The target was the TubC N-terminal docking domain-containing protein from Pseudorhodoferax.

Target sequence (possibly one domain of the protein): MTADRVCKLVFDAGMTMHADGAELVLKPAAKLTAELRALLVKHKADLLDFIRQADMLTAETLARAMAVCDRHDDSDQAREDMRREVIETPAHLKADLLEHFRQAYPGPGA

Starting nanobody, numbered sequentially along the chain: QVQLVESGGGLVQAGGSLRLSCAASGSISNIFAMGWYRQAPGKQRELVAAIFLDTSTYYADSVKGRFTLSRDNAKNTVYLQMNSLKPEDTAVYYCNVLQRRRYWGQGTQVTVSS

All structures and changes in binding described here came from prediction, not from measurement.

The first variant changed the binder's Thr57 to Ile, in CDR2, and was more likely to bind than the starting design, by the model. Both side chains only grazed the target's Phe11, while the binder's Trp104 gained packing against the target's Asp81. Isoleucine is branched like threonine but nonpolar, which may suit an aromatic neighbour, though the contacts did not clearly explain the gain. Ile57 was carried forward.

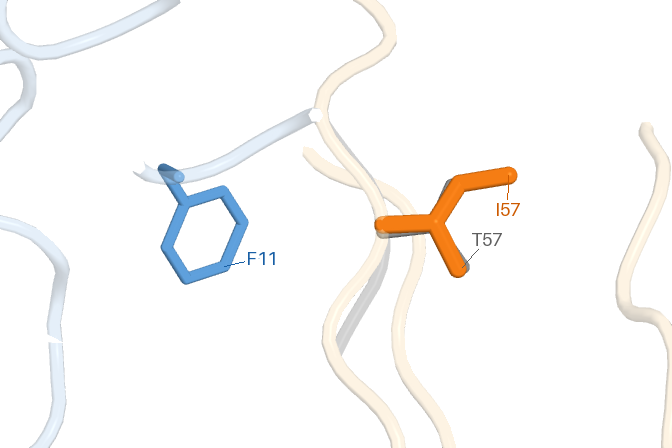
Thr57 to Ile beside the target's Phe11, with the old side chain in gray, the new one in orange and the target residue in blue. Each close-up shows one of several predicted models, with close polar atoms joined by dashes; a bond that most other predictions lack is treated as absent in the text.

Changing Asn30 to Gln, in CDR1, left predicted binding about level with the best design so far. The longer amide, like the shorter one, made only glancing contact with the target's His100, so the extra reach apparently offered nothing. Asn30 stayed.

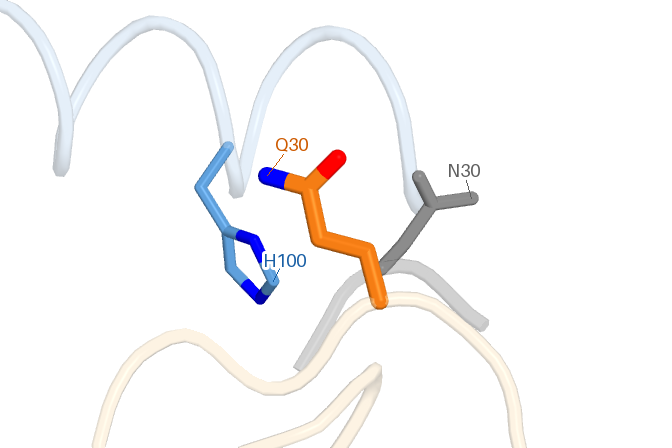
Asn30 to Gln, shown with the target's His100.

The CDR2 replacement Phe52 to Asn was predicted to diminish binding greatly. The phenyl ring had rested against Pro90 and Leu93, nonpolar loop residues of the target. The variant could not be placed on the target with confidence, so its contacts were unknown, but a small polar amide would probably cover that patch poorly. Phe52 was retained.

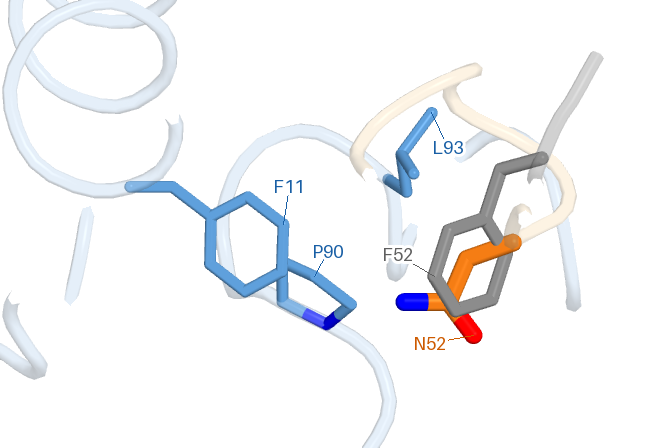
Phe52 to Asn, overlaid on the earlier design's pose, with the target's Phe11, Pro90 and Leu93.

A variant taking Tyr58 to Arg, also in CDR2, was predicted to boost binding. Tyrosine had only brushed the target's Phe11, whereas arginine packed against Phe11 and Glu88 and formed a salt bridge with the latter. A long side chain with a positive tip seemed well suited to a spot where an aromatic ring lay near an acid. Arg58 joined Ile57 in the best design so far.

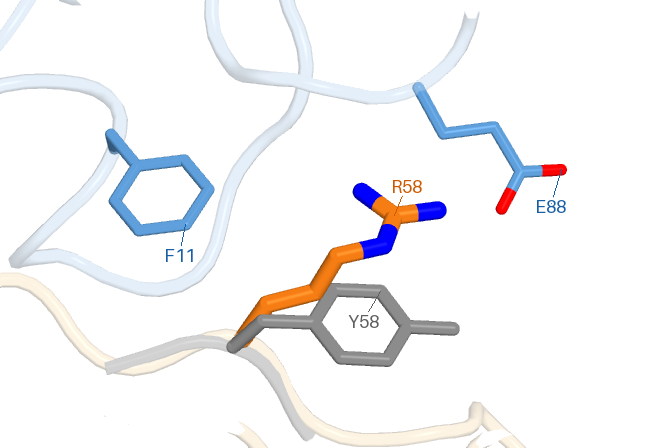
Tyr58 to Arg, with Phe11 and Glu88 of the target.

With Ala33 changed to Leu in CDR1, the model rated the nanobody more likely to bind. Alanine had made no lasting contact with the target, but leucine reached the target's helical residue Glu85 and packed against it. Glutamate has a hydrocarbon stem as well as a charge, and leucine may have filled spare room beside it. Leu33 was kept.

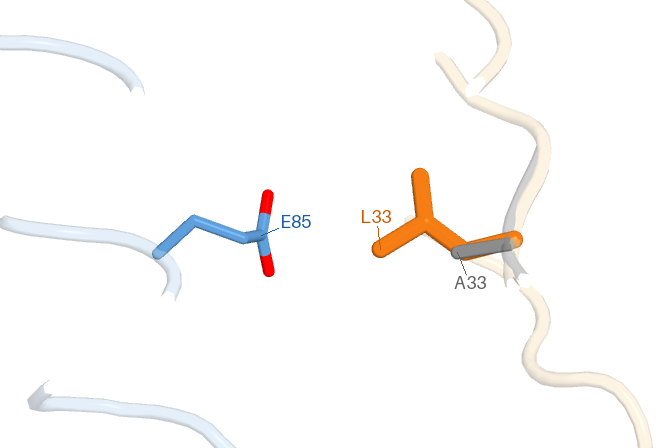
Ala33 to Leu, next to the target's Glu85.

Next door, Phe32 to His made binding far less likely, by the model. Histidine lay against the same target residues as phenylalanine, the helical Asp96, Leu97 and His100. Elsewhere, the binder's Phe52 lost its packing with Pro90 and its Ser56 lost a hydrogen bond to Asp12, while its Arg100 gained contact with the target's Tyr105. The smaller, more polar ring may have been a poorer partner for Leu97 even though it still touched it. Phe32 remained.

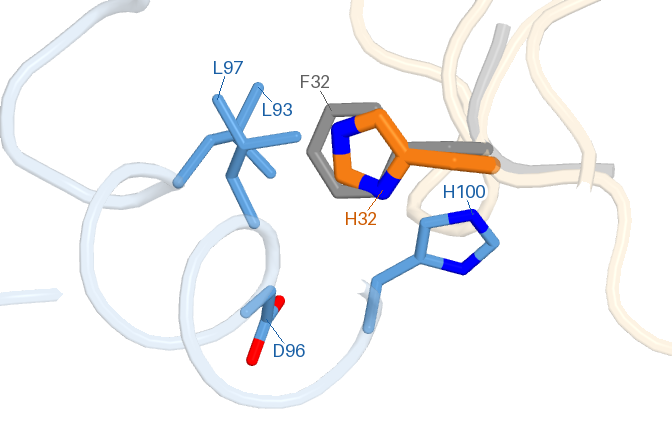
Phe32 to His, among the target's Leu93, Asp96, Leu97 and His100.

The replacement Thr55 to Gln, in CDR2, made no appreciable difference to predicted binding. Threonine had scarcely reached the target's Lys8, and glutamine found no consistent partner, suggesting that this side chain contributed little. A hydrogen bond from the backbone of the binder's Arg45 to the target's Arg84 disappeared at no evident cost. The design kept Thr55.

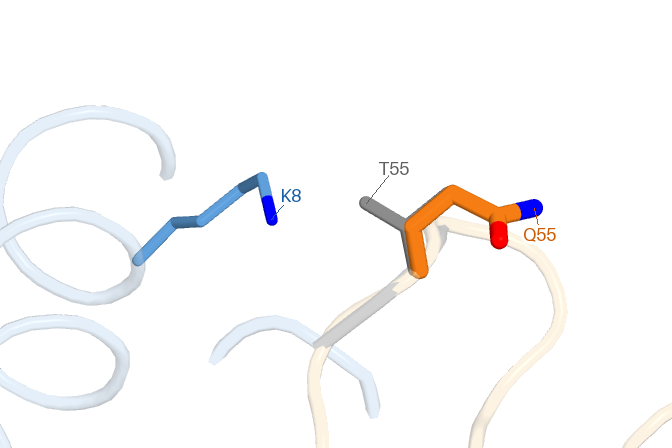
Thr55 to Gln, shown with Lys8 of the target.

Taking the neighbouring Ser56 to Asn sharply diminished predicted binding. Serine had hydrogen-bonded to the target's Lys8, Asp12 and His92 while resting against Phe11. Asparagine lost the Asp12 bond, kept the others and added packing with Leu93. Contacts also shifted farther away: the binder's Leu53, Arg58 and Lys64 made new ones, while its framework residues Tyr37, Gln39 and Arg45 lost contacts with the target's Asp81 or Gln77. The larger amide may have nudged the whole nanobody out of position. Ser56 was retained.

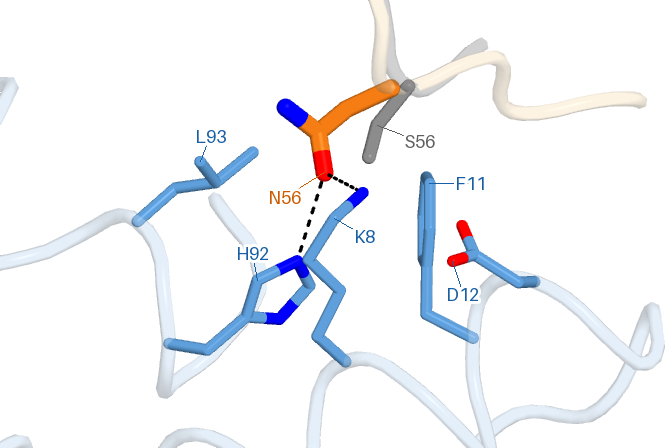
Ser56 to Asn, with the target's Lys8, Phe11, Asp12, His92 and Leu93.

A variant changing Phe52 to Leu was less likely to bind than the best design so far, by the model. Leucine still met the target's Leu93 but no longer packed against Pro90, and the bond between the binder's Ser56 and the target's Asp12 was lost. Nonpolar character alone appeared insufficient, perhaps because spanning both loop residues took a broad ring. Phe52 stayed.

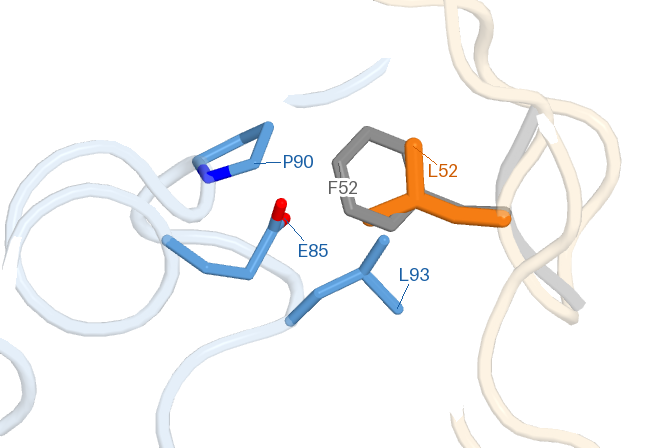
Phe52 to Leu, near Glu85, Pro90 and Leu93 of the target.

For Arg58 to Thr, the model predicted a large drop in binding. In the best design so far, arginine formed salt bridges with the target's Glu85 and Glu88 and packed against Glu88 and Phe11. Threonine, short and uncharged, preserved only the Phe11 contact. The binder's Ser56 also lost its bond to Asp12, although its Arg101 gained one to the target's His72. The missing charge pairing was the likeliest cause, and Arg58 was kept.

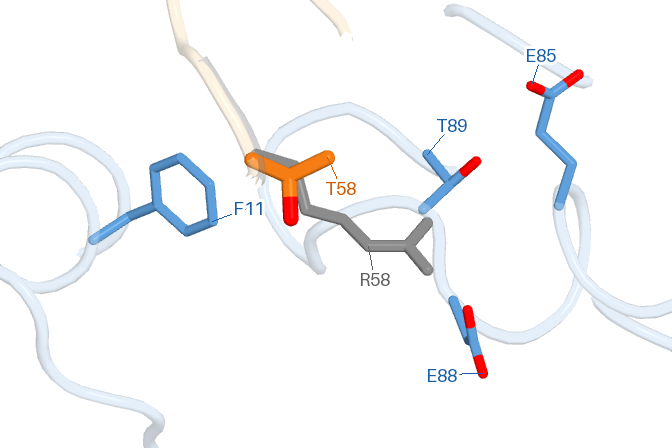
Arg58 to Thr, with the target's Phe11, Glu85, Glu88 and Thr89.

Changing Leu33 to Phe was predicted to diminish binding. The ring packed against the target's Glu85 as leucine had, but the binder's Gln39 and Arg45 lost their contacts with the target's Gln77, and Arg45 also lost its bond to Arg84. Since leucine had outdone alanine, the position seemed to favor an intermediate size, with a rigid ring perhaps too bulky to let the framework settle. Leu33 remained.

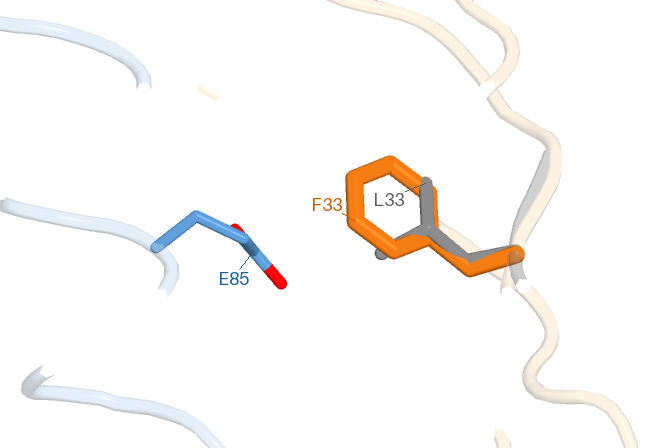
Leu33 to Phe, beside the target's Glu85.

In CDR3, Arg101 to Leu left the nanobody much less likely to bind, by the model. Leucine maintained packing against the target's His72 but could not reproduce arginine's salt bridge with Asp74. The binder's Arg45, Ser56 and Trp104 also lost contacts, with the target's Arg84, Asp12 and Asp81 respectively. This suggested that the site needed a positive charge as well as bulk, and Arg101 was retained.

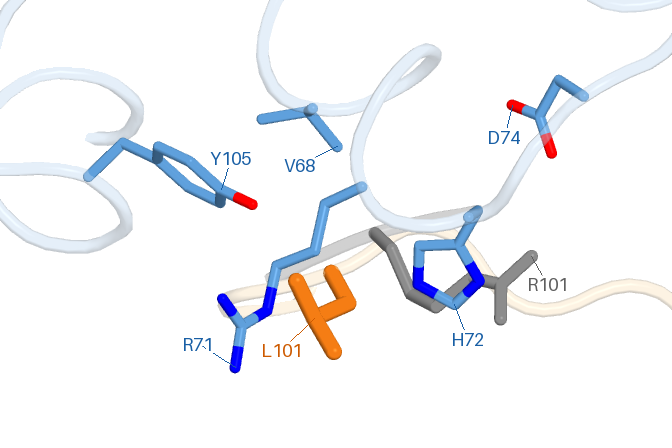
Arg101 to Leu, among the target's Val68, Arg71, His72, Asp74 and Tyr105.

The CDR1 replacement Asn30 to Tyr diminished predicted binding. Tyrosine, like asparagine, only skimmed the target's His100, so the local contacts did not explain the result. Hydrogen bonds were rearranged elsewhere, with losses at the binder's Gln39, Arg45 and Gln99 and gains at its Arg58, Arg100 and Arg101. Because glutamine had been tolerated here, the bulkier ring may have acted indirectly on the loop's shape. Asn30 stayed.

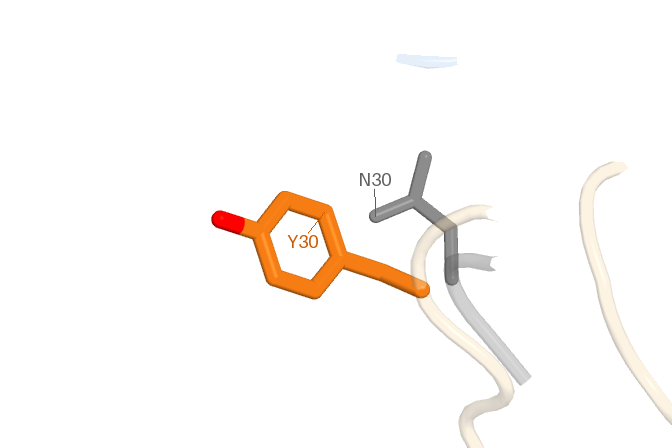
Asn30 to Tyr, with no target residue near enough to be drawn.

When Phe32 was changed to Ile, the modelled likelihood of binding fell steeply. Phenylalanine had lain across the target's Asp96, Leu97 and His100, and the variant yielded no reliable bound arrangement to compare with that. Together with the histidine result, this suggested that the helix surface called for a side chain both flat and nonpolar. Phe32 was kept.

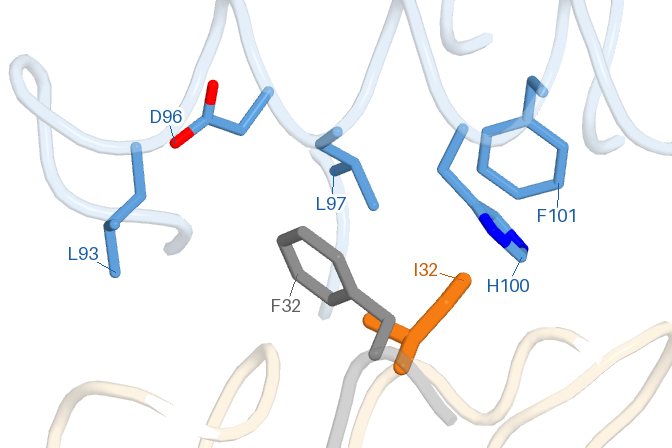
Phe32 to Ile, shown with the target's Leu93, Asp96, Leu97, His100 and Phe101.

A variant taking the binder's Arg100 to Ile, in CDR3, was less likely to bind, by the model. Arginine had packed against the target's Ala104 and hydrogen-bonded to its backbone. Isoleucine, whose side chain cannot form hydrogen bonds, leaned on the target's Tyr105 instead. Neither that contact nor a new bond from the binder's Arg58 to the backbone of Glu88 appeared to compensate, and Arg100 remained.

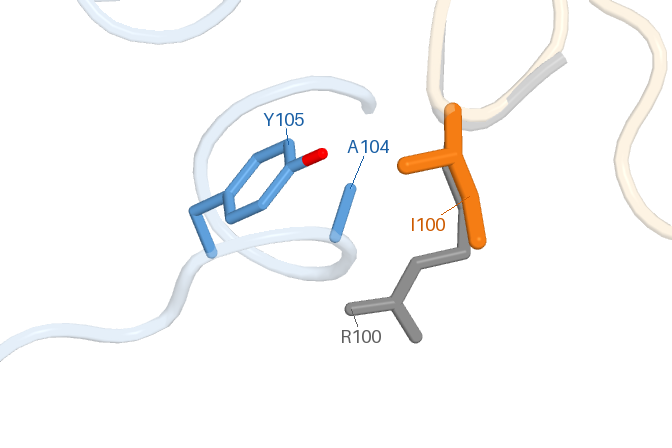
Arg100 to Ile, with Ala104 and Tyr105 of the target.

The replacement Phe52 to Val was predicted to diminish binding severely. Valine touched the target's Leu93 but not Pro90. The binder's nearby Asp54 lost its salt bridge and backbone hydrogen bond to the target's Lys8, along with its bond to His92, while the binder's Leu53 gained packing against Asp96. Disruption of these polar contacts may explain why valine cost more than leucine had. Phe52 stayed.

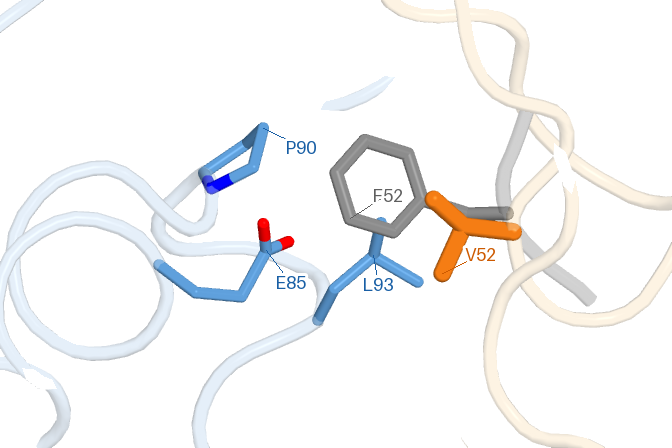
Phe52 to Val, near the target's Glu85, Pro90 and Leu93.

The best design overall combined Ala33 to Leu, Thr57 to Ile and Tyr58 to Arg. By the model, it was far more likely to bind than the starting nanobody, and its interface was predicted with confidence.

Final sequence: QVQLVESGGGLVQAGGSLRLSCAASGSISNIFLMGWYRQAPGKQRELVAAIFLDTSIRYADSVKGRFTLSRDNAKNTVYLQMNSLKPEDTAVYYCNVLQRRRYWGQGTQVTVSS

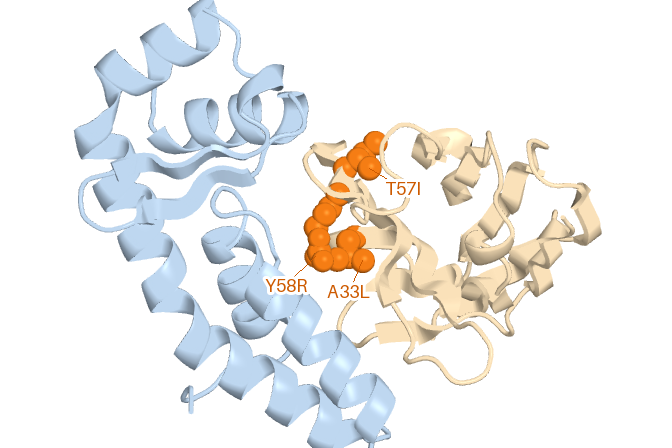
The whole final complex, with the target in pale blue, the binder in pale orange and the side chains that differ from the start as orange spheres.

Against this target, the predictions favored broad nonpolar rings at binder positions 32 and 52. Phe32 covered the target's helix at Asp96, Leu97 and His100, and Phe52 spanned its loop residues Pro90 and Leu93. Every smaller or more polar side chain tried at either position lowered predicted binding. Medium-sized aliphatic residues were preferred at position 33, against the target's Glu85, and at position 57, for less evident reasons.

The predictions also favored arginines facing the target's acidic residues, with Arg58 pairing with Glu85 and Glu88 and Arg101 with Asp74, while Arg100 bonded to the backbone of Ala104. The binder's Arg45 and Arg102 formed further modelled salt bridges, with Asp81 and Glu85 respectively, but were never varied. Near the target's Lys8, Asp12 and His92, a small hydroxyl side chain at position 56 was preferred, alongside the binder's untested Asp54.

The changes to avoid, by the model, were shrinking either phenylalanine, exchanging the arginines at 58, 100 or 101 for shorter uncharged residues, enlarging Ser56 to an amide, and placing an aromatic ring at 30 or 33. Glutamine at the peripheral positions 30 and 55 brought no predicted benefit.